# Design review: an antibody Fv against a type II secretion system F family protein

The starting design was an antibody Fv for which no binding position could be placed with confidence, so none of its residues had dependable contacts. Its target was a type II secretion system F family protein from the Terrabacteria group, possibly a single domain of it. All structures and binding outcomes here came from a structure prediction model, and none was measured.

Target sequence: MQVTAEELRDWTRDFYNVLMEPNGSSLLDLFSSTIAKQPNHHFQRVLMEVRDALMAGHSLSGAMSQHPDVFNATYITIIRYGEIYGEVDLTLQRFLERPEDMQPRCQVRPPQ

Starting design: VH: QVQLVQSGAEVKKPGASVKVSCKASGYNFNLFGIHWVRQAPGQGLEWIGKISPEFGYTHFNQKFEDRATLTVDRSTSTVYMELSSLRSEDTAVYYCAKKRNYGFLYWGQGTTVTVSS VL: DIQMTQSPSSLSASVGDRVTITCRTSGNVRNRLAWYQQKPGKAPKLLIYNANSLADAVPSRFSGSGSGTDYTLTISSLQPEDFATYYCQHNSELPLTFGGGTKVEIK

Here is the predicted structure of the unmutated complex.
């Protein structure tokens, strides 16, 4: 079953909220906690594959880019921007507040 | 629990360099930048710069750009701030800090750097 | 660089007083405005972010308001533990800058 934009937004909100918890959990643990909540089993499988790629040492944007049917280029650009500038929380917040108006910054620097 | 633990106090002579460490724990080190802020005795707060651990991106307050260096050791989740060509006016408490949203929610305990003859 | 003008620089107040501190910015910071409390020998403590959002575990007597270039921190009923120095700070663009501080003292 194809992942809808609403399902992606709802998961993104859940991930953002869990990521902001001051509880000491690892990214892997936090990410894992969001998977079981998803009613769409295809989305669960995609998120499990993203988690596995994180375990293998891929960046979050790199892991997500392997699933373009769920995470489109705009979404990946948002995540990558936050990773480059250390502002993943702020870029997710901006996405959740105004996804239709969100633009990547005019520059995404190539990885060094 | 998010913690930022800094190295101990330093006493330096003018012209020397100082390197202050900030060890982070309790969160996803690679996803969030570490900022550095200083406070001279009896003075306000001054932002020095930031480093993003994943790609090592740095941005500095222009005042410090020619003397400050930020580096990261991802294996120990530690950021280092080095300030060179020290002057007496660099005497301050140096803090590392991490944002949550648009505010510095987490601060290191501070590292006193004293520059004197 | 956005300059932050905080006023007053100090004030004297009694327990129970309503305290108002203002922060004016040289450019629109789009509500990316934080308030901190600092006691001697301690790191700053975040009170307010995004102009009016209360940080976790901060008492509800603290509130923030304002927009654009004019922002206000209010303490509705001052408590003994609130005697401290308060700073505003913007997160709109780099470099990040802080206000000069407001020392709140016992009258």
């Amino acid at each position: 079953m194809q992942v809808t934009a609403e399902e992606l937004r709802d998961w993104t909100r859940d991930f953002y909220n869990v990521l902001m918890e001051p509880n000491g959990s690892s990214l892997l643990d936090l990410f894992s906690s969001t998977i079981a909540k998803q009613p769409n089993h295809h989305f669960q499988r995609v998120l499990m594959e993203v988690r596995d790629a994180l375990m293998a040492g891929h960046s979050l944007s790199g892991a997500m880019s392997q699933h373009p049917d769920v995470f489109n280029a705009t979404y990946i650009t948002i995540i990558r921007y936050g990773e480059i500038y250390g502002e993943v929380d702020l870029t997710l917040q901006r996405f959740l507040e105004r996804p239709e108006d969100m633009q990547p910054r005019c520059q995404v620097r190539p990885p060094q | 629990q998010v913690q930022l633990v800094q190295s101990g106090a330093e006493v330096k002579k003018p012209g020397a360099s100082v390197k202050v460490s900030c060890k982070a724990s309790g969160y996803n080190f690679n996803l969030f930048g570490i900022h550095w802020v200083r406070q001279a005795p009896g003075q306000g707060l001054e932002w020095i710069g930031k480093i993003s651990p994943e790609f090592g991106y740095t941005h500095f307050n222009q005042k410090f750009e020619d003397r400050a260096t930020l580096t990261v050791d991802r294996s120990t989740s530690t950021v280092y701030m080095e300030l060179s060509s020290l002057r007496s006016e660099d005497t301050a408490v140096y803090y590392c800090a991490k944002k949550r949203n648009y505010g510095f929610l987490y601060w290191g305990q501070g590292t006193t750097v004293t520059v004197s003859s | 660089d956005i300059q932050m003008t905080q006023s007053p620089s100090s004030l004297s107040a009694s327990v129970g007083d309503r305290v108002t501190i203002t922060c004016r910015t040289s450019g629109n910071v789009r509500n990316r405005l934080a308030w901190y409390q600092q006691k001697p020998g301690k790191a700053p403590k975040l009170l307010i972010y995004n102009a009016n959002s209360l940080a976790d575990a901060v008492p509800s007597r603290f509130s923030g308001s304002g927009s654009g270039t004019d922002y206000t921190l209010t303490i509705s009923s001052l408590q003994p533990e609130d005697f401290a120095t308060y700073y505003c700070q913007h997160n709109s663009e780099l470099p990040l800058t802080f206000g000069g501080g407001t020392k709140v003292e016992i009258k």

The prefixes H: and L: mark the antibody's heavy and light chains, each numbered sequentially rather than by an antibody convention. Target residues carry no prefix. Each candidate was built from, and compared with, the best design so far, called the parent sequence.

## 1. H:G26I + H:S52L

A CDR-H1 glycine and a CDR-H2 serine, neither with a known partner, became larger and hydrophobic. The candidate was expected to be a weaker binder and was dropped. Its position on the target remained uncertain, so contacts offered no explanation.

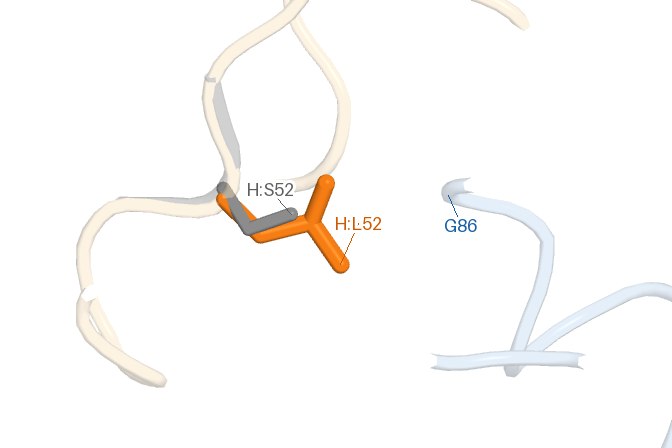
H:S52L near target G86, with the old binder laid onto the new pose; in the close-ups, old side chains are gray, new ones orange and target residues blue. Each close-up shows one of several predicted models, with close polar atoms joined by dashes; the text goes by what most predictions agree on, which may be fewer bonds.

## 2. H:G33L + H:S52R

This pair put leucine in CDR-H1 and a long, positive side chain in CDR-H2, again at positions without established contacts. A weaker binder was expected. No reliable pose emerged to show why.

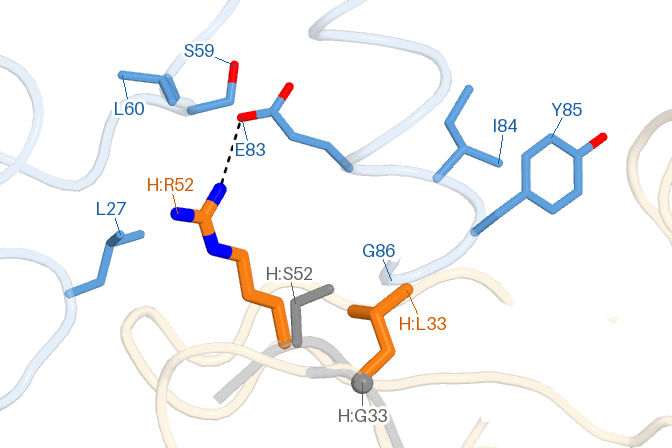
H:G33L + H:S52R near target L27, L60 and E83 to G86, with the old binder laid onto the new pose.

## 3. H:Y57N + H:Y102F

Two tyrosines with no assigned partners changed, one in CDR-H2 losing its ring and one in CDR-H3 its hydroxyl. The result was expected to be a weaker binder, and its placement stayed unresolved.

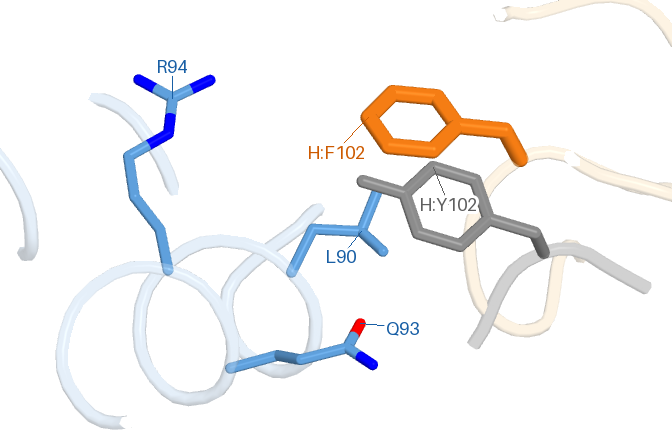
H:Y102F beside target L90, Q93 and R94.

## 4. H:Y27V + H:G33L

These changes shrank one CDR-H1 side chain and enlarged another, neither with defined contacts. This candidate was also expected to be a weaker binder, with no trustworthy pose to interpret. The starting design remained the parent sequence.

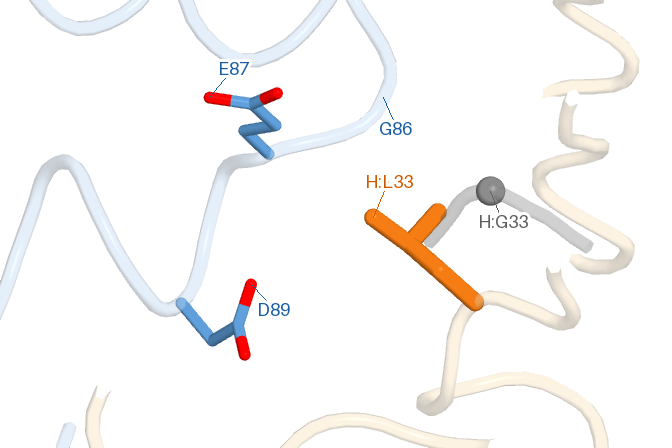
H:G33L beside target G86, E87 and D89.

## 5. H:N28F + H:F32I

In the still unplaced CDR-H1, a polar asparagine became aromatic and a phenylalanine became aliphatic. The candidate was expected to be a stronger binder and became the parent sequence.

A defined pose appeared, with H:F28 against V18, L19 and L27, and H:I32 against D89. Covering that hydrophobic patch with a ring plausibly anchored the loop, although this pairing could not separate the two contributions.

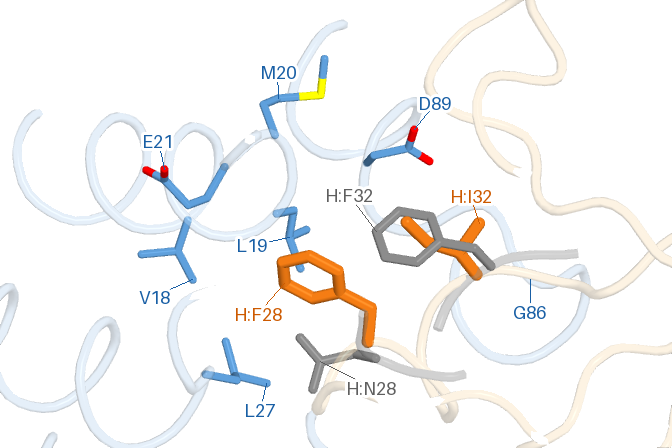
H:N28F + H:F32I among target V18, L19, L27 and D89.

## 6. H:S52A + H:Y57W

Both CDR-H2 residues rested on Y85, and H:S52 also hydrogen-bonded to the backbone of E83 and I84. With the pair replaced, the design was expected to be a much stronger binder, and both changes were carried forward.

H:A52 stayed on Y85 without those hydrogen bonds, while H:W57 spanned Y85 and P111. Elsewhere, H:K50 bonded to the Q112 backbone, H:Y102 reached Q112 and H:E54 met E83, though H:R100 lost its bond to the M20 backbone. The broader ring and smaller neighbour may together have seated the antibody against the target's C-terminal tail.

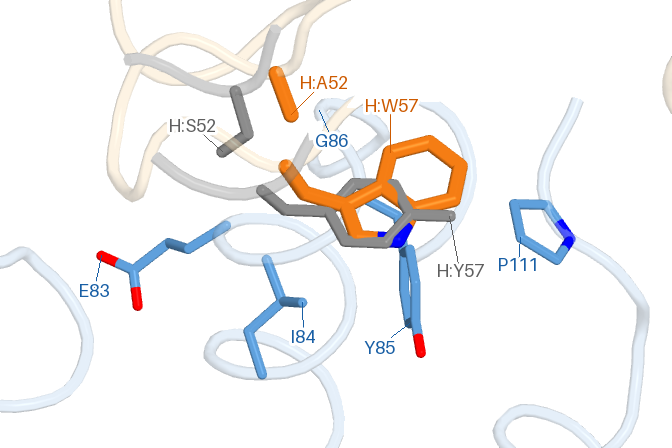
H:S52A + H:Y57W beside target E83, I84, Y85 and P111.

## 7. H:Y27L + H:Y102W

H:Y27 only grazed L19 and L27, whereas H:Y102 lay against L90 and Q112. Their replacement was expected to give a weaker binder.

H:L27 found L28, and H:R100 recovered its M20 bond, but H:W102 held only L90. H:K50 and L:L94 also lost their contacts with the tail, a retreat that probably outweighed the gains.

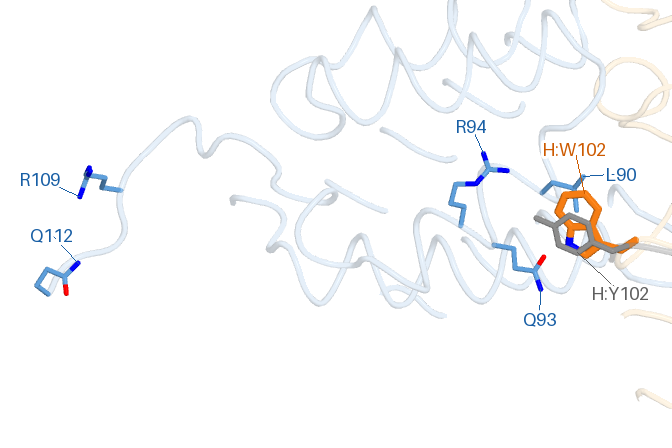
H:Y102W beside target L90, R94 and Q112.

## 8. H:Y27R + L:R32N

Arginine replaced the tyrosine skirting L19 and L27, while CDR-L1 gave up an arginine lying near the like-charged R109. The expectation was a much weaker binder.

Neither new residue kept a steady partner, and H:K50, H:Y102 and L:L94 each lost a tail contact. Any relief of repulsion apparently failed to compensate. A charge beside the hydrophobic patch may have been unfavorable, but neither change was tested alone.

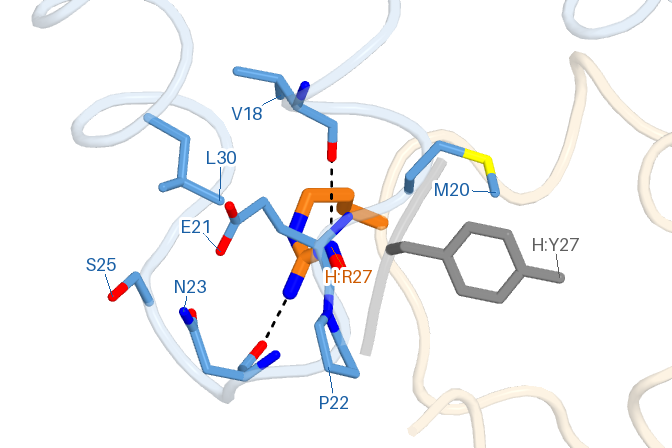
H:Y27R near target V18, M20, E21 and P22.

## 9. H:I32R

H:I32 leaned on the acidic D89, and this change supplied an opposite charge. The candidate was expected to be a weaker binder.

H:R32 did form a salt bridge with D89, plus a hydrogen bond to the L19 backbone. However, H:K50 and H:Y102 lost contacts with Q112, and H:W57 left P111. Accommodating the long side chain may have shifted the antibody, trading tail contacts for local ones.

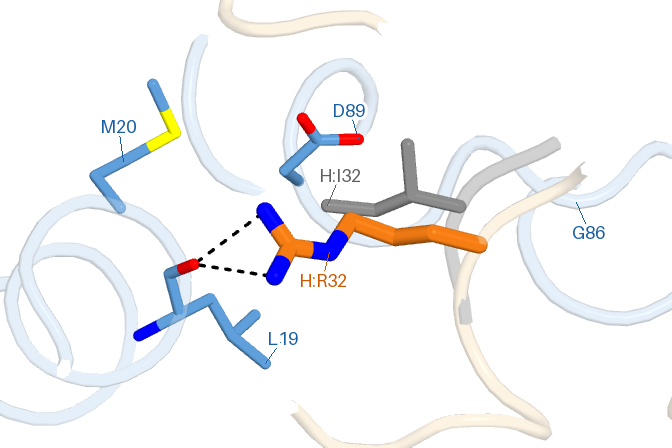
H:I32R beside target L19, M20, G86 and D89.

## 10. H:F28N + H:R100K

H:F28, which covered F15, V18, L19, L27 and F31, reverted to asparagine, and H:R100, resting on M20, became lysine. This was expected to be a far weaker binder.

The pose was no longer reliable. Removing the ring from its hydrophobic patch seemed the likelier cause, though the lysine could have contributed.

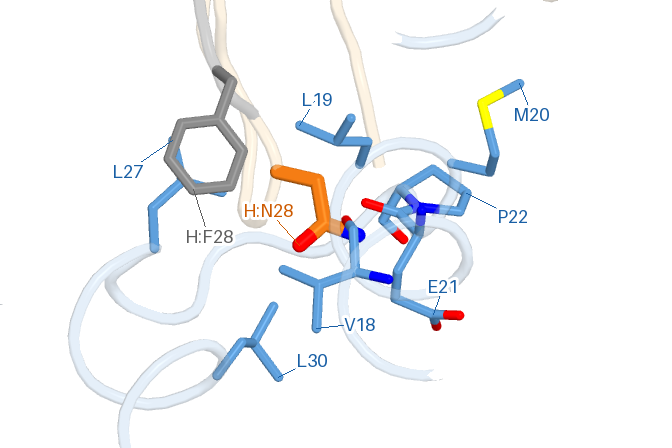
H:F28N near target V18, L19 and L27, with the variant laid onto the earlier design's pose.

## 11. L:N91Y

This CDR-L3 asparagine made only glancing contact with Q112. Tyrosine in its place was expected to make a weaker binder.

The ring engaged Q112 no more closely, and H:Y102 lost its hold on that residue. The extra bulk perhaps disturbed a useful neighbour while adding nothing.

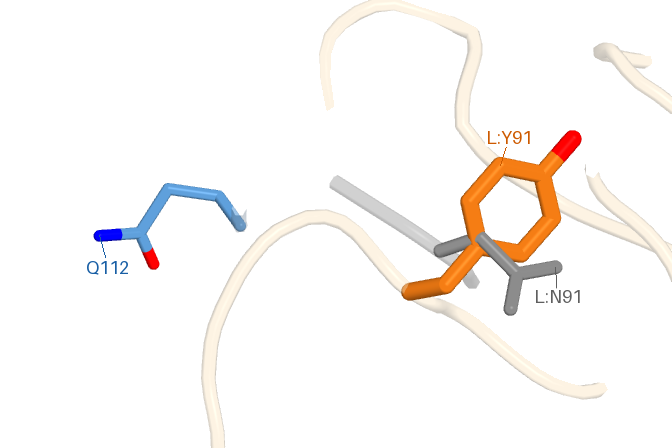
L:N91Y beside target Q112.

## 12. L:L94T

In CDR-L3, L:L94 packed against both P111 and Q112. The threonine version was expected to be a weaker binder.

L:T94 merely brushed Q112. Shorter and more polar, it probably lacked the reach and nonpolar surface to cover the proline.

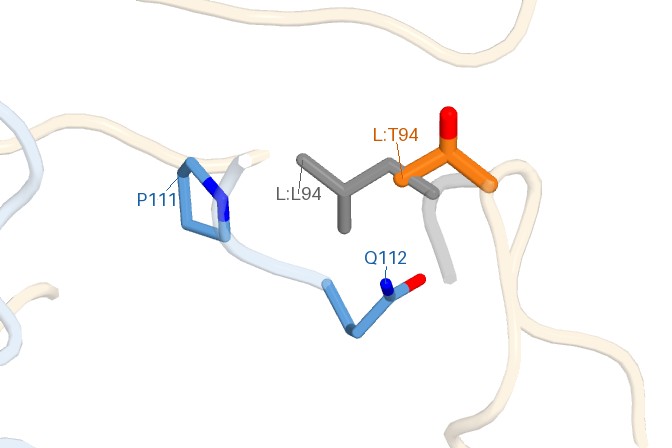
L:L94T beside target P111 and Q112.

## 13. H:F28V

Valine replaced the ring covering F15, V18, L19, L27 and F31. A weaker binder was the expected result.

H:V28 retained only L19 and L27, and L:L94 slipped off Q112. This single change suggested that the patch needed size as well as hydrophobicity.

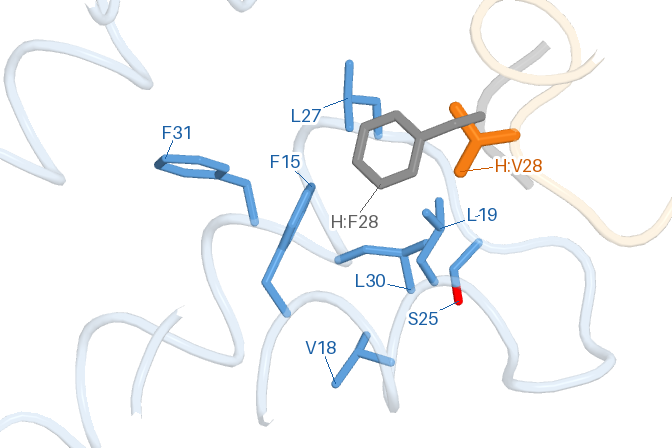
H:F28V among target F15, V18, L19, L27 and F31.

## 14. H:L31I

H:L31 in CDR-H1 packed against V88, and their backbones shared a hydrogen bond. Its isomer, isoleucine, was expected to yield a much weaker binder.

H:I31 preserved both interactions and added L19, yet H:W57 and L:L94 left P111, and H:Y102 left Q112. Local contacts did not explain so large a penalty. Branching nearer the backbone may have tilted the antibody away from the tail.

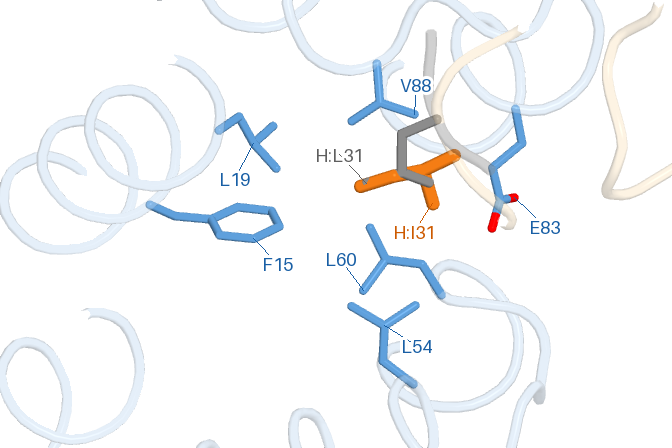
H:L31I among target F15, L19, L60 and V88.

## 15. H:L31I + H:H35Y

The same change at the V88 contact was paired with tyrosine at H:H35, which scarcely reached Q112. Again, the design was expected to be a much weaker binder.

H:I31 made the same contacts as before, H:Y35 only skimmed E87, and H:K50, H:W57 and L:L94 lost tail contacts. The tyrosine evidently did not offset the isoleucine.

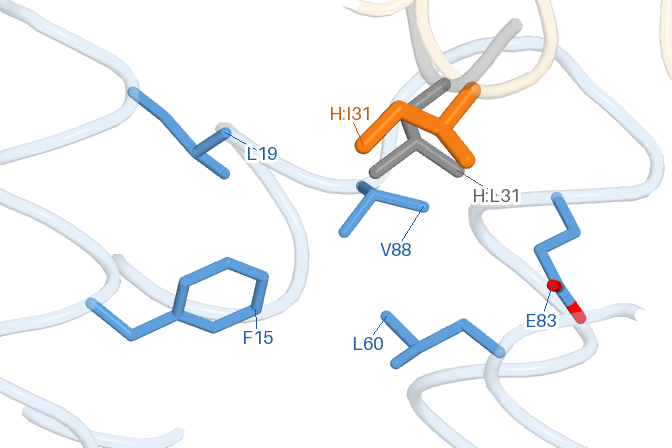
H:L31I among target F15, L19, E83 and V88.

## 16. H:F28I + H:K50S

H:F28 filled the patch around L19 and L27. H:K50 formed a salt bridge with E87, bonded to the Y85 and Q112 backbones and packed against Q112. Shortening both was expected to produce a far weaker binder.

No dependable pose survived. Two separate anchors had probably been weakened at once, and their shares of the loss were unclear.

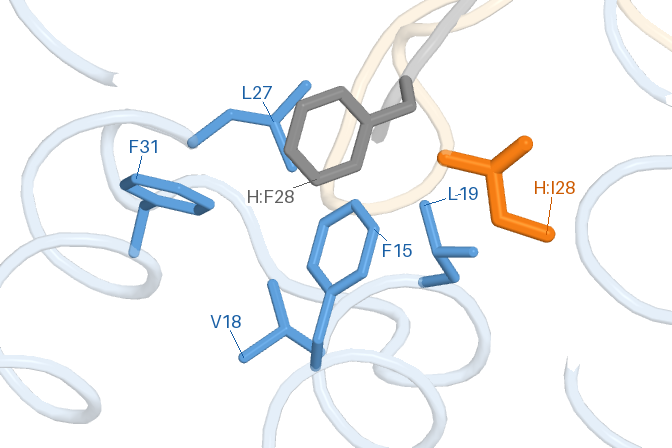
H:F28I near target F15, L19, L27 and F31, with the variant laid onto the earlier design's pose.

## 17. H:N101H

H:N101 in CDR-H3 hydrogen-bonded to Y16. With histidine there, the candidate was expected to be a stronger binder, and the change was kept.

H:H101 exchanged that bond for packing against M20. Its neighbour H:R100 gained a bond to the M20 backbone and a salt bridge with E21, while H:F28 reached L54. The ring likely offered methionine a better surface and helped settle the loop.

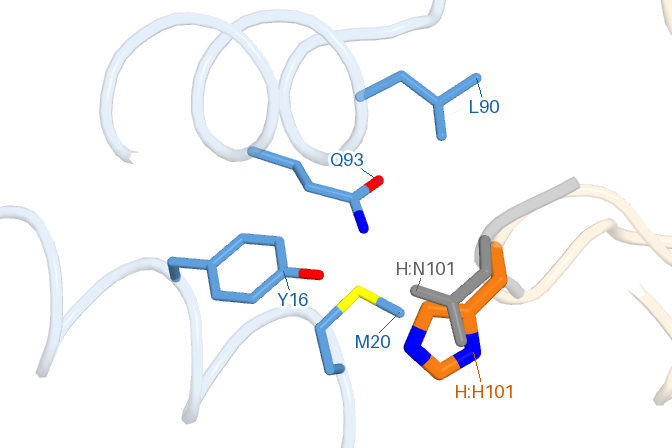
H:N101H beside target Y16, M20, L90 and Q93.

## The resulting design

Candidate 17 was the best overall, carrying H:N28F + H:F32I + H:S52A + H:Y57W + H:N101H. It had a confidently modelled interface and was expected to be a much stronger binder than the start.

Final design: VH: QVQLVQSGAEVKKPGASVKVSCKASGYFFNLIGIHWVRQAPGQGLEWIGKIAPEFGWTHFNQKFEDRATLTVDRSTSTVYMELSSLRSEDTAVYYCAKKRHYGFLYWGQGTTVTVSS VL: DIQMTQSPSSLSASVGDRVTITCRTSGNVRNRLAWYQQKPGKAPKLLIYNANSLADAVPSRFSGSGSGTDYTLTISSLQPEDFATYYCQHNSELPLTFGGGTKVEIK

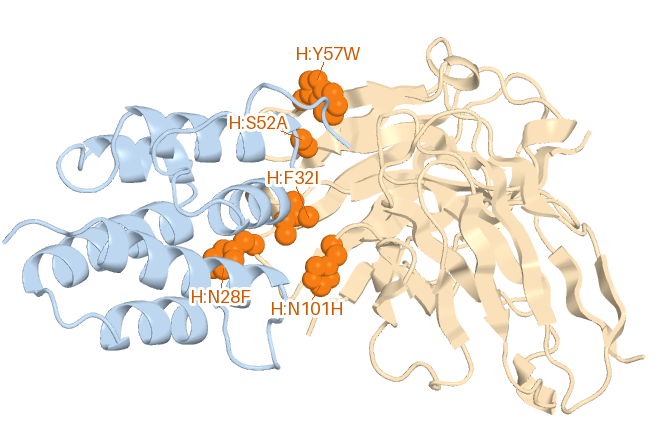
The whole final complex, with the target pale blue, the binder pale orange and side chains that differ from the start as orange spheres.

## What this target wants from a binder

The predictions favored a large aromatic anchor, H:F28, in the hydrophobic patch of L19, L27, F31, L54 and M55. Beside it, they preferred leucine at H:31 against L60 and V88, and isoleucine over arginine at H:32 against D89. Backbone bonds from H:L31 to V88 and H:G33 to G86 aligned this loop.

Around Y85 and the tail, the favored combination was a small H:A52, a broad H:W57 and a nonpolar L:L94, with H:K50 linking E87 to the Y85 and Q112 backbones. H:F55 covered E83 and I84. In CDR-H3, H:H101 packed against M20, the positive H:R100 paired with E21, and H:Y102 touched L90 and Q112 while bonding to R94. Like charges remained between H:E54 and E83 and between L:D56 and E21, both untested.

The predictions disfavored shrinking H:F28 or L:L94, isoleucine at H:31 and added bulk at L:91. Above all, new local contacts tended not to pay when the hold on P111 and Q112 loosened.